The target is an mRNA interferase.

Target sequence: MIGEYKRYDVVLIDFGENTIGSEQDGIRPAIIIQNDKGNIFSSTTIAMPITSNIKHLNQPTHALLKKSKENGLPYNSMILAECLRQVSEKRIIKKMGAIKNKEMREKIKEIYLANFEG

Starting nanobody, numbered sequentially along the chain: QVQLVESGGGLVQAGDSLRVSCAGSGFTFSKSAMGWFRQAPGKEREFVASILRKGVTTYADSVRGRFTISRDNAESMMYLQMNSLKPEDTAVYYCAAITPDYVGGSGGNWFDYWGQGTQVTVSS

Predicted complex (target, then binder):
């Protein structure tokens, strides 16, 4: 399914059962952040997990993401840029929606860079 | 509409094998994620195994190595082969599905549809 998913798509991912530390696991929504050339030519992508457990919103790698018909989320949620990871396309269960709002896309870039810059 | 029907439960002795089946209808089975859950008397329902549309499988620690999940998309069937059964495997086993058409999720549980369950009893 190479090229089926685009950056800023909201997808449901099975991260599997992982009991090591604070790693994000299980089935949860995520945002595809890999560029679209990479999404076309790879069987893996890069995603930021999303949680409905909104805590530590002031952390510079976190961003509020309100539920909407466009993004397909059933609850107001928080994006975890510090928890980004590579996943196989085979772990993607379905597309829930997408982020189209320019301000939200800019915020996603900001939290991505915040993790790099410190 | 969407139906999930489990079968193959029964009474067996510890160490025996048993296969339970789940027939799915009313949705695109081949595009769905499928799973098995179980609930023992007085306990919360717990995850047993899942299989994604492209064959990625996941198992609870308590069953890994003993249970095998599989699917037959042509027949719209999912199976759970349970080997080396123990009394603690005694439970009602539920088939569950995440379908492409439903946008749900209730309290972090993404499985939208559930069967009525099949009883598996493992005696000493």
């Amino acid at each position: 399914m190479i090229g089926e998913y685009k950056r800023y798509d909201v997808v449901l991912i099975d991260f599997g059962e992982n009991t090591i530390g604070s790693e994000q696991d299980g089935i949860r929504p995520a945002i595809i952040i890999q560029n679209d050339k990479g999404n076309i030519f790879s069987s893996t992508t890069i995603a930021m997990p999303i949680t409905s457990n909104i805590k530590h919103l002031n952390q510079p790698t976190h961003a509020l993401l309100k539920k909407s018909k466009e993004n397909g989320l059933p609850y107001n949620s928080m994006i975890l840029a510090e928890c980004l990871r590579q996943v196989s396309e085979k772990r993607i269960i379905k597309k829930m929606g997408a982020i189209k709002n320019k301000e939200m896309r800019e915020k996603i870039k900001e939290i991505y860079l915040a993790n790099f810059e410190g | 509409q969407v139906q999930l029907v489990e079968s193959g439960g029964g009474l067996v002795q510890a160490g025996d094998s048993l296969r339970v089946s789940c027939a799915g209808s009313g949705f695109t089975f081949s595009k769905s994620a499928m799973g098995w859950f179980r609930q023992a008397p007085g306990k919360e329902r717990e995850f047993v195994a899942s299989i994604l549309r492209k064959g990625v499988t996941t198992y609870a620690d308590s069953v890994r190595g003993r249970f095998t999940i599989s699917r037959d998309n042509a027949e719209s069937m999912m199976y759970l082969q349970m080997n080396s059964l123990k009394p603690e495997d005694t439970a009602v086993y539920y088939c569950a599905a995440i379908t492409p058409d439903y946008v749900g999720g209730s309290g972090g549980n993404w499985f939208d549809y559930w069967g009525q369950g099949t009883q598996v009893t493992v005696s000493s």

All structures and effects described here are computed predictions rather than measurements, and real binding may differ.

Problem. How do the binder mutations T58R in CDR2 and S106T in CDR3 affect the starting design?

Solution. Predicted binding is much weaker. In the parent, T58 rests against target E17, while S106 only grazes target Y75. Arginine might seem a natural partner for glutamate, but it is also far longer than threonine. The mutant has no reliable placement on the target, so its contacts cannot show which mutation is responsible. The starting design remains the parent.

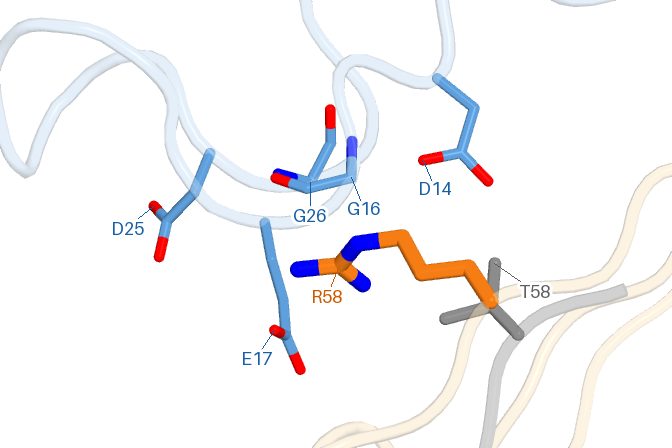
T58R near target D14, G16 and E17, with the old side chain gray, the new one orange and target residues blue. In every panel, a dashed line is a polar contact in that particular model; the text goes by what most predictions agree on, which may be fewer bonds.

Problem. What happens with T58S in CDR2 and W110Y in CDR3?

Solution. Predicted binding is about the same. S58 trades the contact with target E17 for a hydrogen bond to target D14. Y110 retains tryptophan's packing against target L12, I27, P29 and P74, but loses M96 and the hydrogen bond to the I27 backbone. Binder I98 gains contact with target I27. Gains and losses may cancel, and neither mutation is kept.

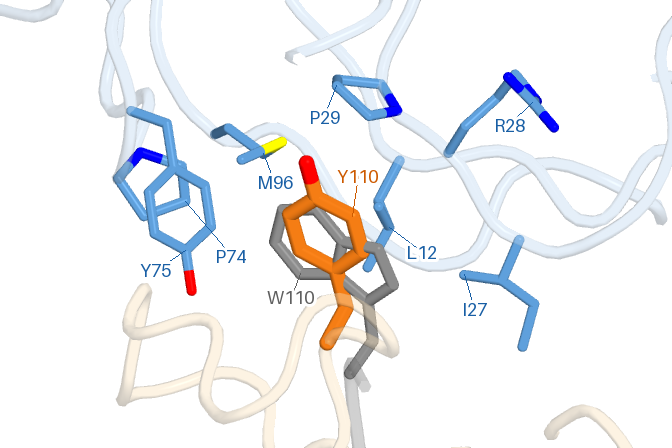
W110Y among target L12, I27, P29, P74 and M96.

Problem. What follows from L52H in CDR2 with Y102E and W110L in CDR3?

Solution. This mutant is predicted to bind far worse, and its position on the target is uncertain. The parent's L52 lies against target D14, R91 and I93, and Y102 makes a backbone hydrogen bond to target K94. Histidine is more polar than L52, and glutamate adds a charge. Leucine at 110 probably covers less of the hydrophobic patch than an aromatic ring does. The parent stays.

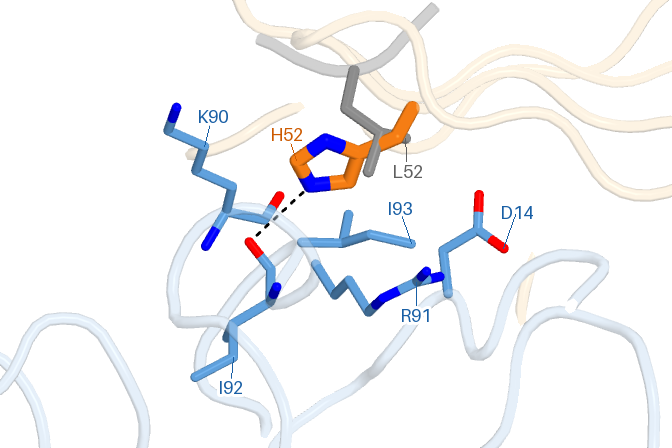
L52H beside target D14, R91 and I93.

Problem. How does CDR3 respond to T99A, V103F and G104A?

Solution. The set is predicted to be very harmful and is discarded. T99 makes a backbone hydrogen bond to target K94, V103 skims target G72 and K94, and G104 skims target P74. Alanine could in principle keep the backbone bond, so an altered loop shape is one possible cause. No dependable complex emerges to check this.

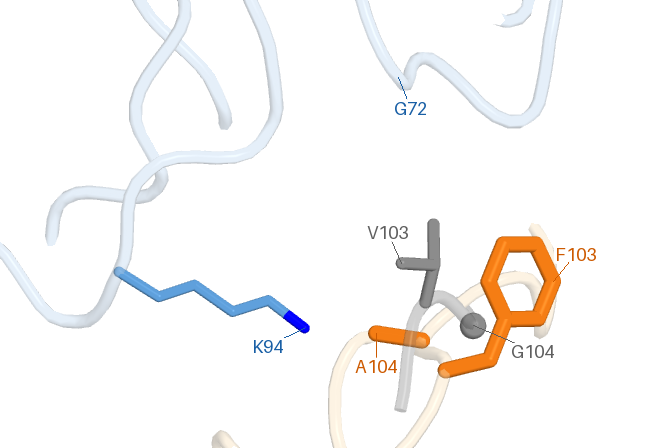
V103F and G104A near target G72 and K94.

Problem. What is the effect of A33I in CDR1 with G104F and G107I in CDR3?

Solution. These mutations are predicted to destabilize the complex severely, leaving no trustworthy arrangement. In the parent, A33 lightly contacts target I93, and the G107 backbone hydrogen-bonds to target Y75. All three replacements add hydrophobic bulk, and losing two glycines restricts the loop, so crowding or strain is plausible. None is retained.

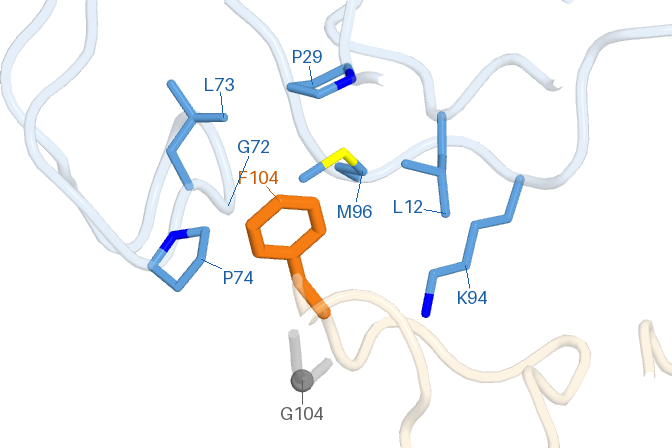
G104F near target P29, P74, K94 and M96.

Problem. How does a mutant with S50D in CDR2 and V103I and D112K in CDR3 fare?

Solution. It is predicted to bind much worse and is dropped. The parent's S50 just reaches target D14, and its D112 just reaches target K94. Both mutations would put like charges near each other, which may outweigh the modest V103I change. Repulsion remains an inference, because the mutant cannot be placed reliably.

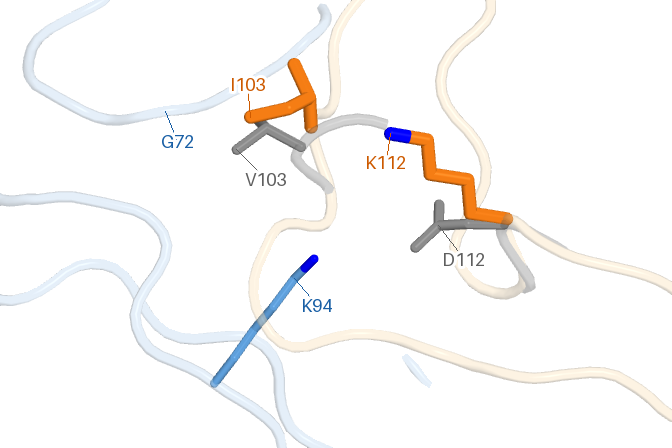
V103I and D112K overlaid on the parent's pose, near target G72 and K94.

Problem. What do T58N in CDR2 and V103T in CDR3 do?

Solution. Predicted binding is weaker, though the loss is less severe than in the preceding mutant. Asparagine puts an amide where T58 meets target E17, and threonine keeps valine's shape but adds polarity near target G72 and K94. The bound geometry is uncertain, so contacts do not explain the decline. The parent is unchanged.

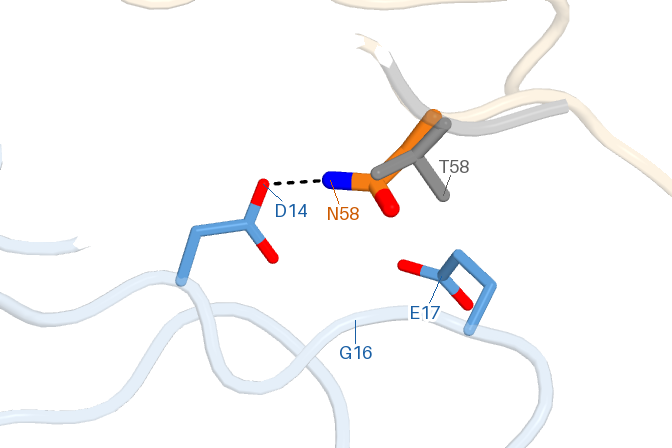
T58N beside target D14, G16 and E17.

Problem. What comes of pairing T58K in CDR2 with G104L in CDR3?

Solution. The pair is predicted to be strongly harmful and is set aside. Lysine could complement target E17, yet no credible complex forms. Arginine, asparagine and lysine at 58 all appear in weaker mutants, whereas serine is tolerated, suggesting a preference for a small hydroxyl side chain. However, G104L also adds bulk near target P74 and could be responsible.

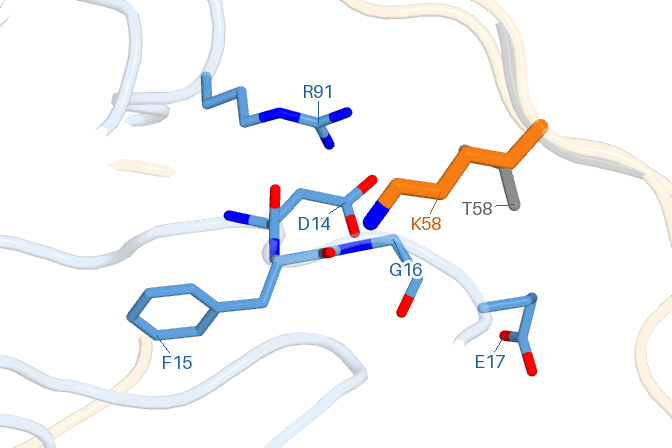
T58K overlaid on the parent's pose, near target D14, E17 and R91.

Problem. How do R53V in CDR2 and G107F and W110I in CDR3 change things?

Solution. Predicted binding falls sharply, with no well-defined placement. R53 only brushes target I93 in the parent, so the more obvious risks lie in CDR3. Phenylalanine replaces the glycine bonded to target Y75, and isoleucine removes the broad ring that spans target L12, I27, P29, P74 and M96. The starting design is still the parent.

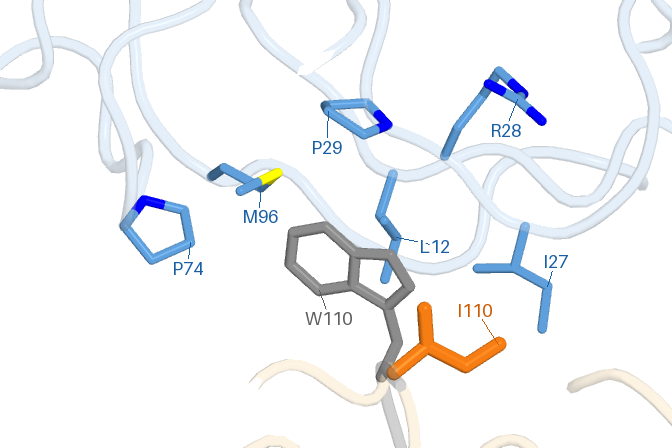
W110I overlaid on the parent's pose, among target L12, I27, P29, P74 and M96.

Problem. What results from A33S in CDR1 with G107P and F111Y in CDR3?

Solution. This mutant is predicted to bind better. P107 exchanges glycine's backbone hydrogen bond for packing against target Y75, and its compact ring may also steady the loop. S33 still grazes target I93, and Y111 keeps phenylalanine's contact with target I27. Elsewhere, binder W110 now reaches Y75, and binder R53 gains hydrogen bonds to target Y5 and the I93 backbone. No mutation can be credited alone, and all three pass into the new parent.

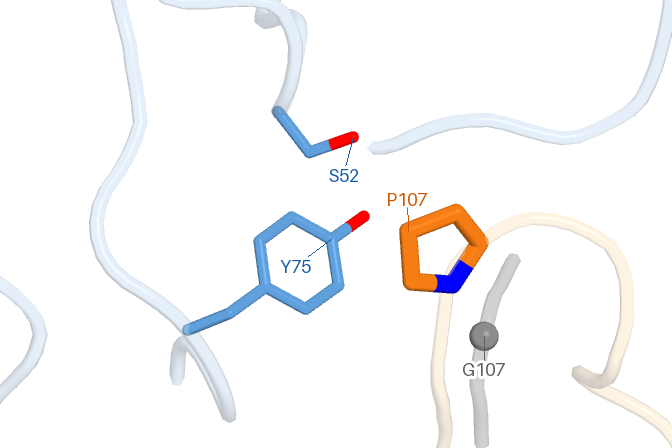
G107P near target S52 and Y75.

Problem. How does this parent respond to L52F in CDR2 and P107V in CDR3?

Solution. Predicted binding is far weaker, and the mutant lacks a convincing bound position. Phenylalanine may be too large for leucine's place against target D14, R91 and I93. Valine is close to proline in size, but lacks the ring that meets target Y75 and constrains the backbone. Neither mutation is kept.

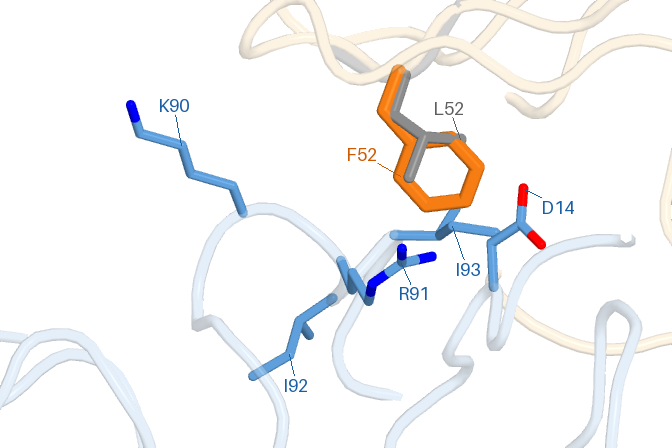
L52F overlaid on the parent's pose, beside target D14, R91 and I93.

Problem. What is expected of S33K in CDR1 with Y102Q in CDR3?

Solution. Together they are predicted to destabilize the complex greatly, so the parent stays. Lysine puts a long, charged chain where serine just reaches target I93, and may not fit. Y102 bonds to target K94 through its backbone, which glutamine could also do. With the mutant's placement unresolved, the cause stays open.

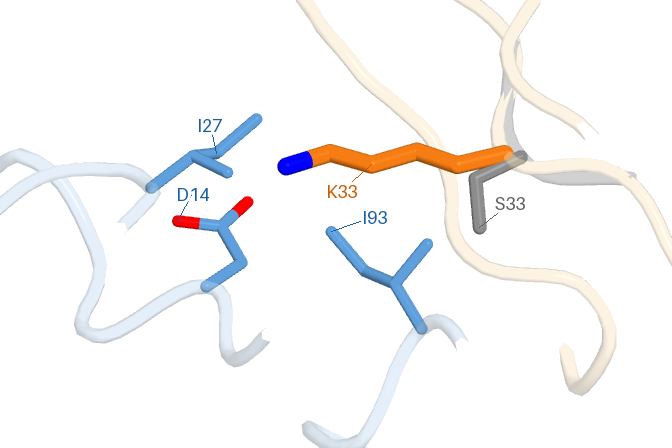
S33K overlaid on the parent's pose, near target D14, I27 and I93.

Problem. What happens when V56R in CDR2 joins I98L and P107I in CDR3?

Solution. The mutant is predicted to bind far worse and is not carried forward. V56 lies against target K90, which arginine might repel. I98 now nestles against target I93 and K94, where leucine's different branching could matter, and P107I removes the ring beside target Y75. No reliable structure separates these possibilities.

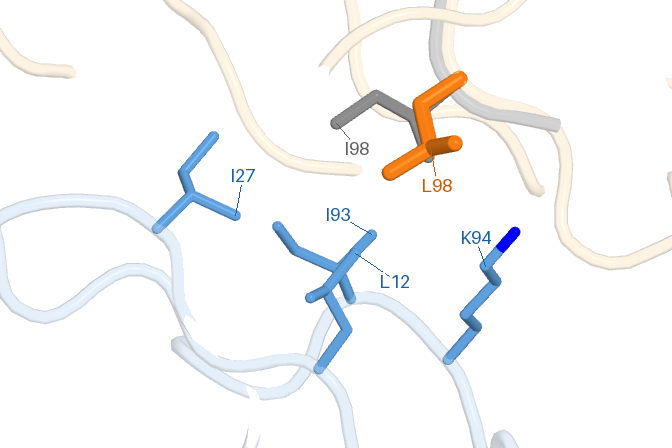
I98L overlaid on the parent's pose, near target L12, I27, I93 and K94.

Problem. How do T99V and Y111V in CDR3 compare with the parent?

Solution. Predicted binding is much weaker, and the docking is uncertain. Valine at 111 removes the aromatic ring that meets target I27. T99 binds target K94 through its backbone, but both alanine and valine here appear in weaker mutants, so its hydroxyl may help shape the loop. Both mutations are discarded.

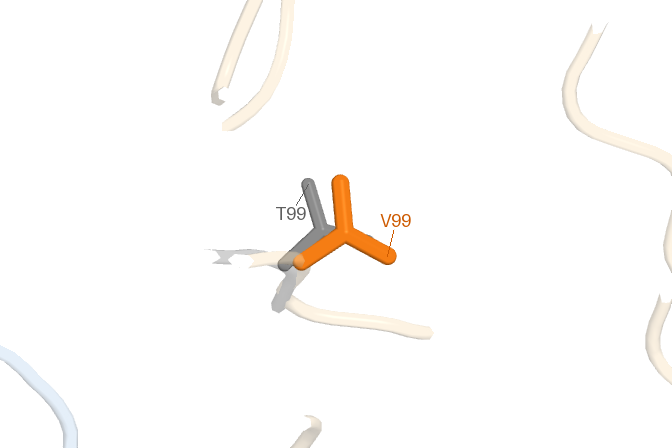
T99V overlaid on the parent's pose, with no target residue close enough to draw.

Problem. What do I98P and P107W do in CDR3?

Solution. They are predicted to be very harmful, giving no dependable complex, and the parent stands. Proline at 98 shortens the side chain against target I93 and K94 and may distort the backbone next to T99. Tryptophan at 107 adds considerable bulk beside target Y75. Every residue tried there other than glycine or proline appears in a much weaker mutant, hinting that loop geometry matters more than hydrophobicity.

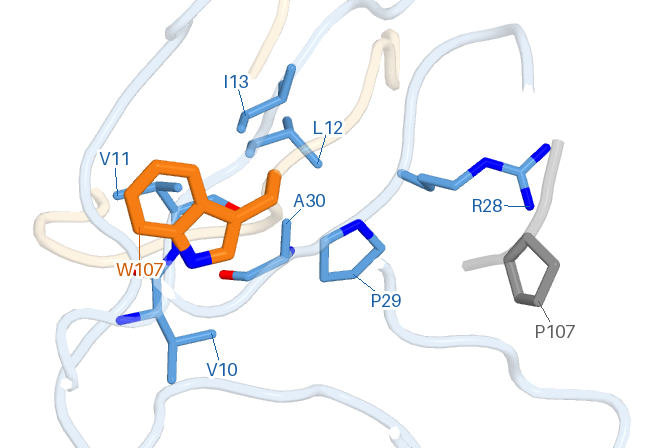
P107W overlaid on the parent's pose, near target V10, L12, R28 and P29.

Problem. What is the outcome of R53H in CDR2 with Y102G in CDR3?

Solution. Predicted binding is stronger. H53 gives up arginine's salt bridge to target E4 and hydrogen bond to target Y5. It keeps the bond to the target's I93 backbone, adds one to the I92 backbone and lies against I93, suggesting a closer fit. G102 preserves the backbone bond to target K94, which evidently needs no tyrosine ring. Both mutations are kept, though their contributions cannot be separated.

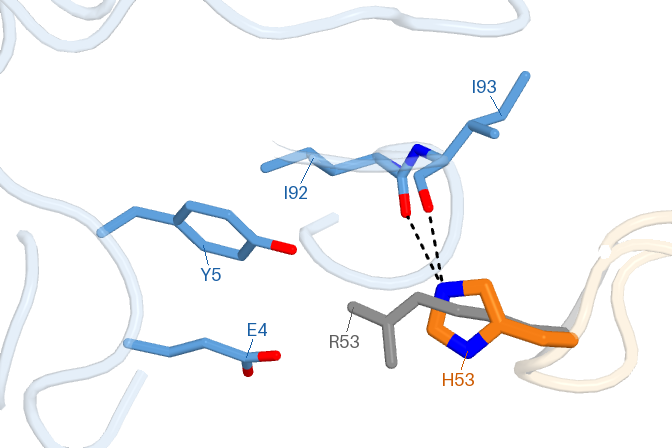
R53H near target E4, Y5, I92 and I93.

This mutant is the best design overall. It carries A33S, R53H, Y102G, G107P and F111Y and is predicted to bind far better than the start, with moderate confidence in its modelled interface.

Final sequence: QVQLVESGGGLVQAGDSLRVSCAGSGFTFSKSSMGWFRQAPGKEREFVASILHKGVTTYADSVRGRFTISRDNAESMMYLQMNSLKPEDTAVYYCAAITPDGVGGSPGNWYDYWGQGTQVTVSS

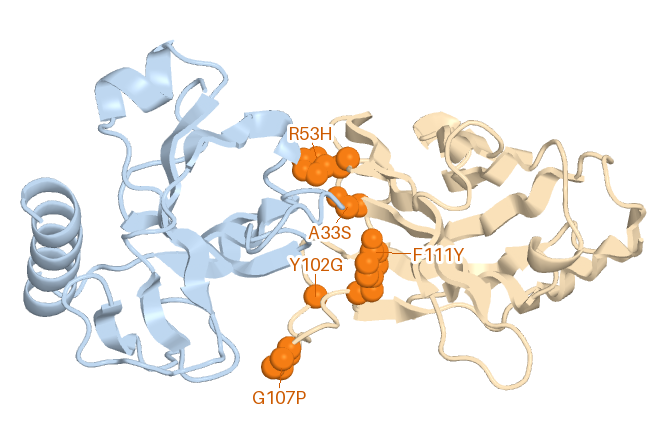
The final complex, with the target pale blue, the binder pale orange and side chains differing from the start as orange spheres.

The predictions favor an aromatic residue at binder position 110, tryptophan or possibly tyrosine, covering the target's hydrophobic patch around L12, I27, P29 and P74. Beside it, they favor an aromatic at 111 against target I27 and proline at 107 against target Y75. The target strand bearing I93 and K94 is held by binder I98 and by backbone hydrogen bonds from T99 and position 102, where glycine suffices. In CDR2, the favored residues are L52 against target D14, R91 and I93, H53 along the target's I92 and I93 backbone, K54 paired with target E4, V56 against target K90, and threonine or serine at 58 near target D14 and E17.

The predictions disfavor designs with bulk at binder positions 33, 104 or 107, long basic side chains at 58, aliphatic residues at 110 or 111, or like charges facing target D14, K90 or K94. Because every mutant combines changes, these preferences are inferred from combinations rather than established one residue at a time.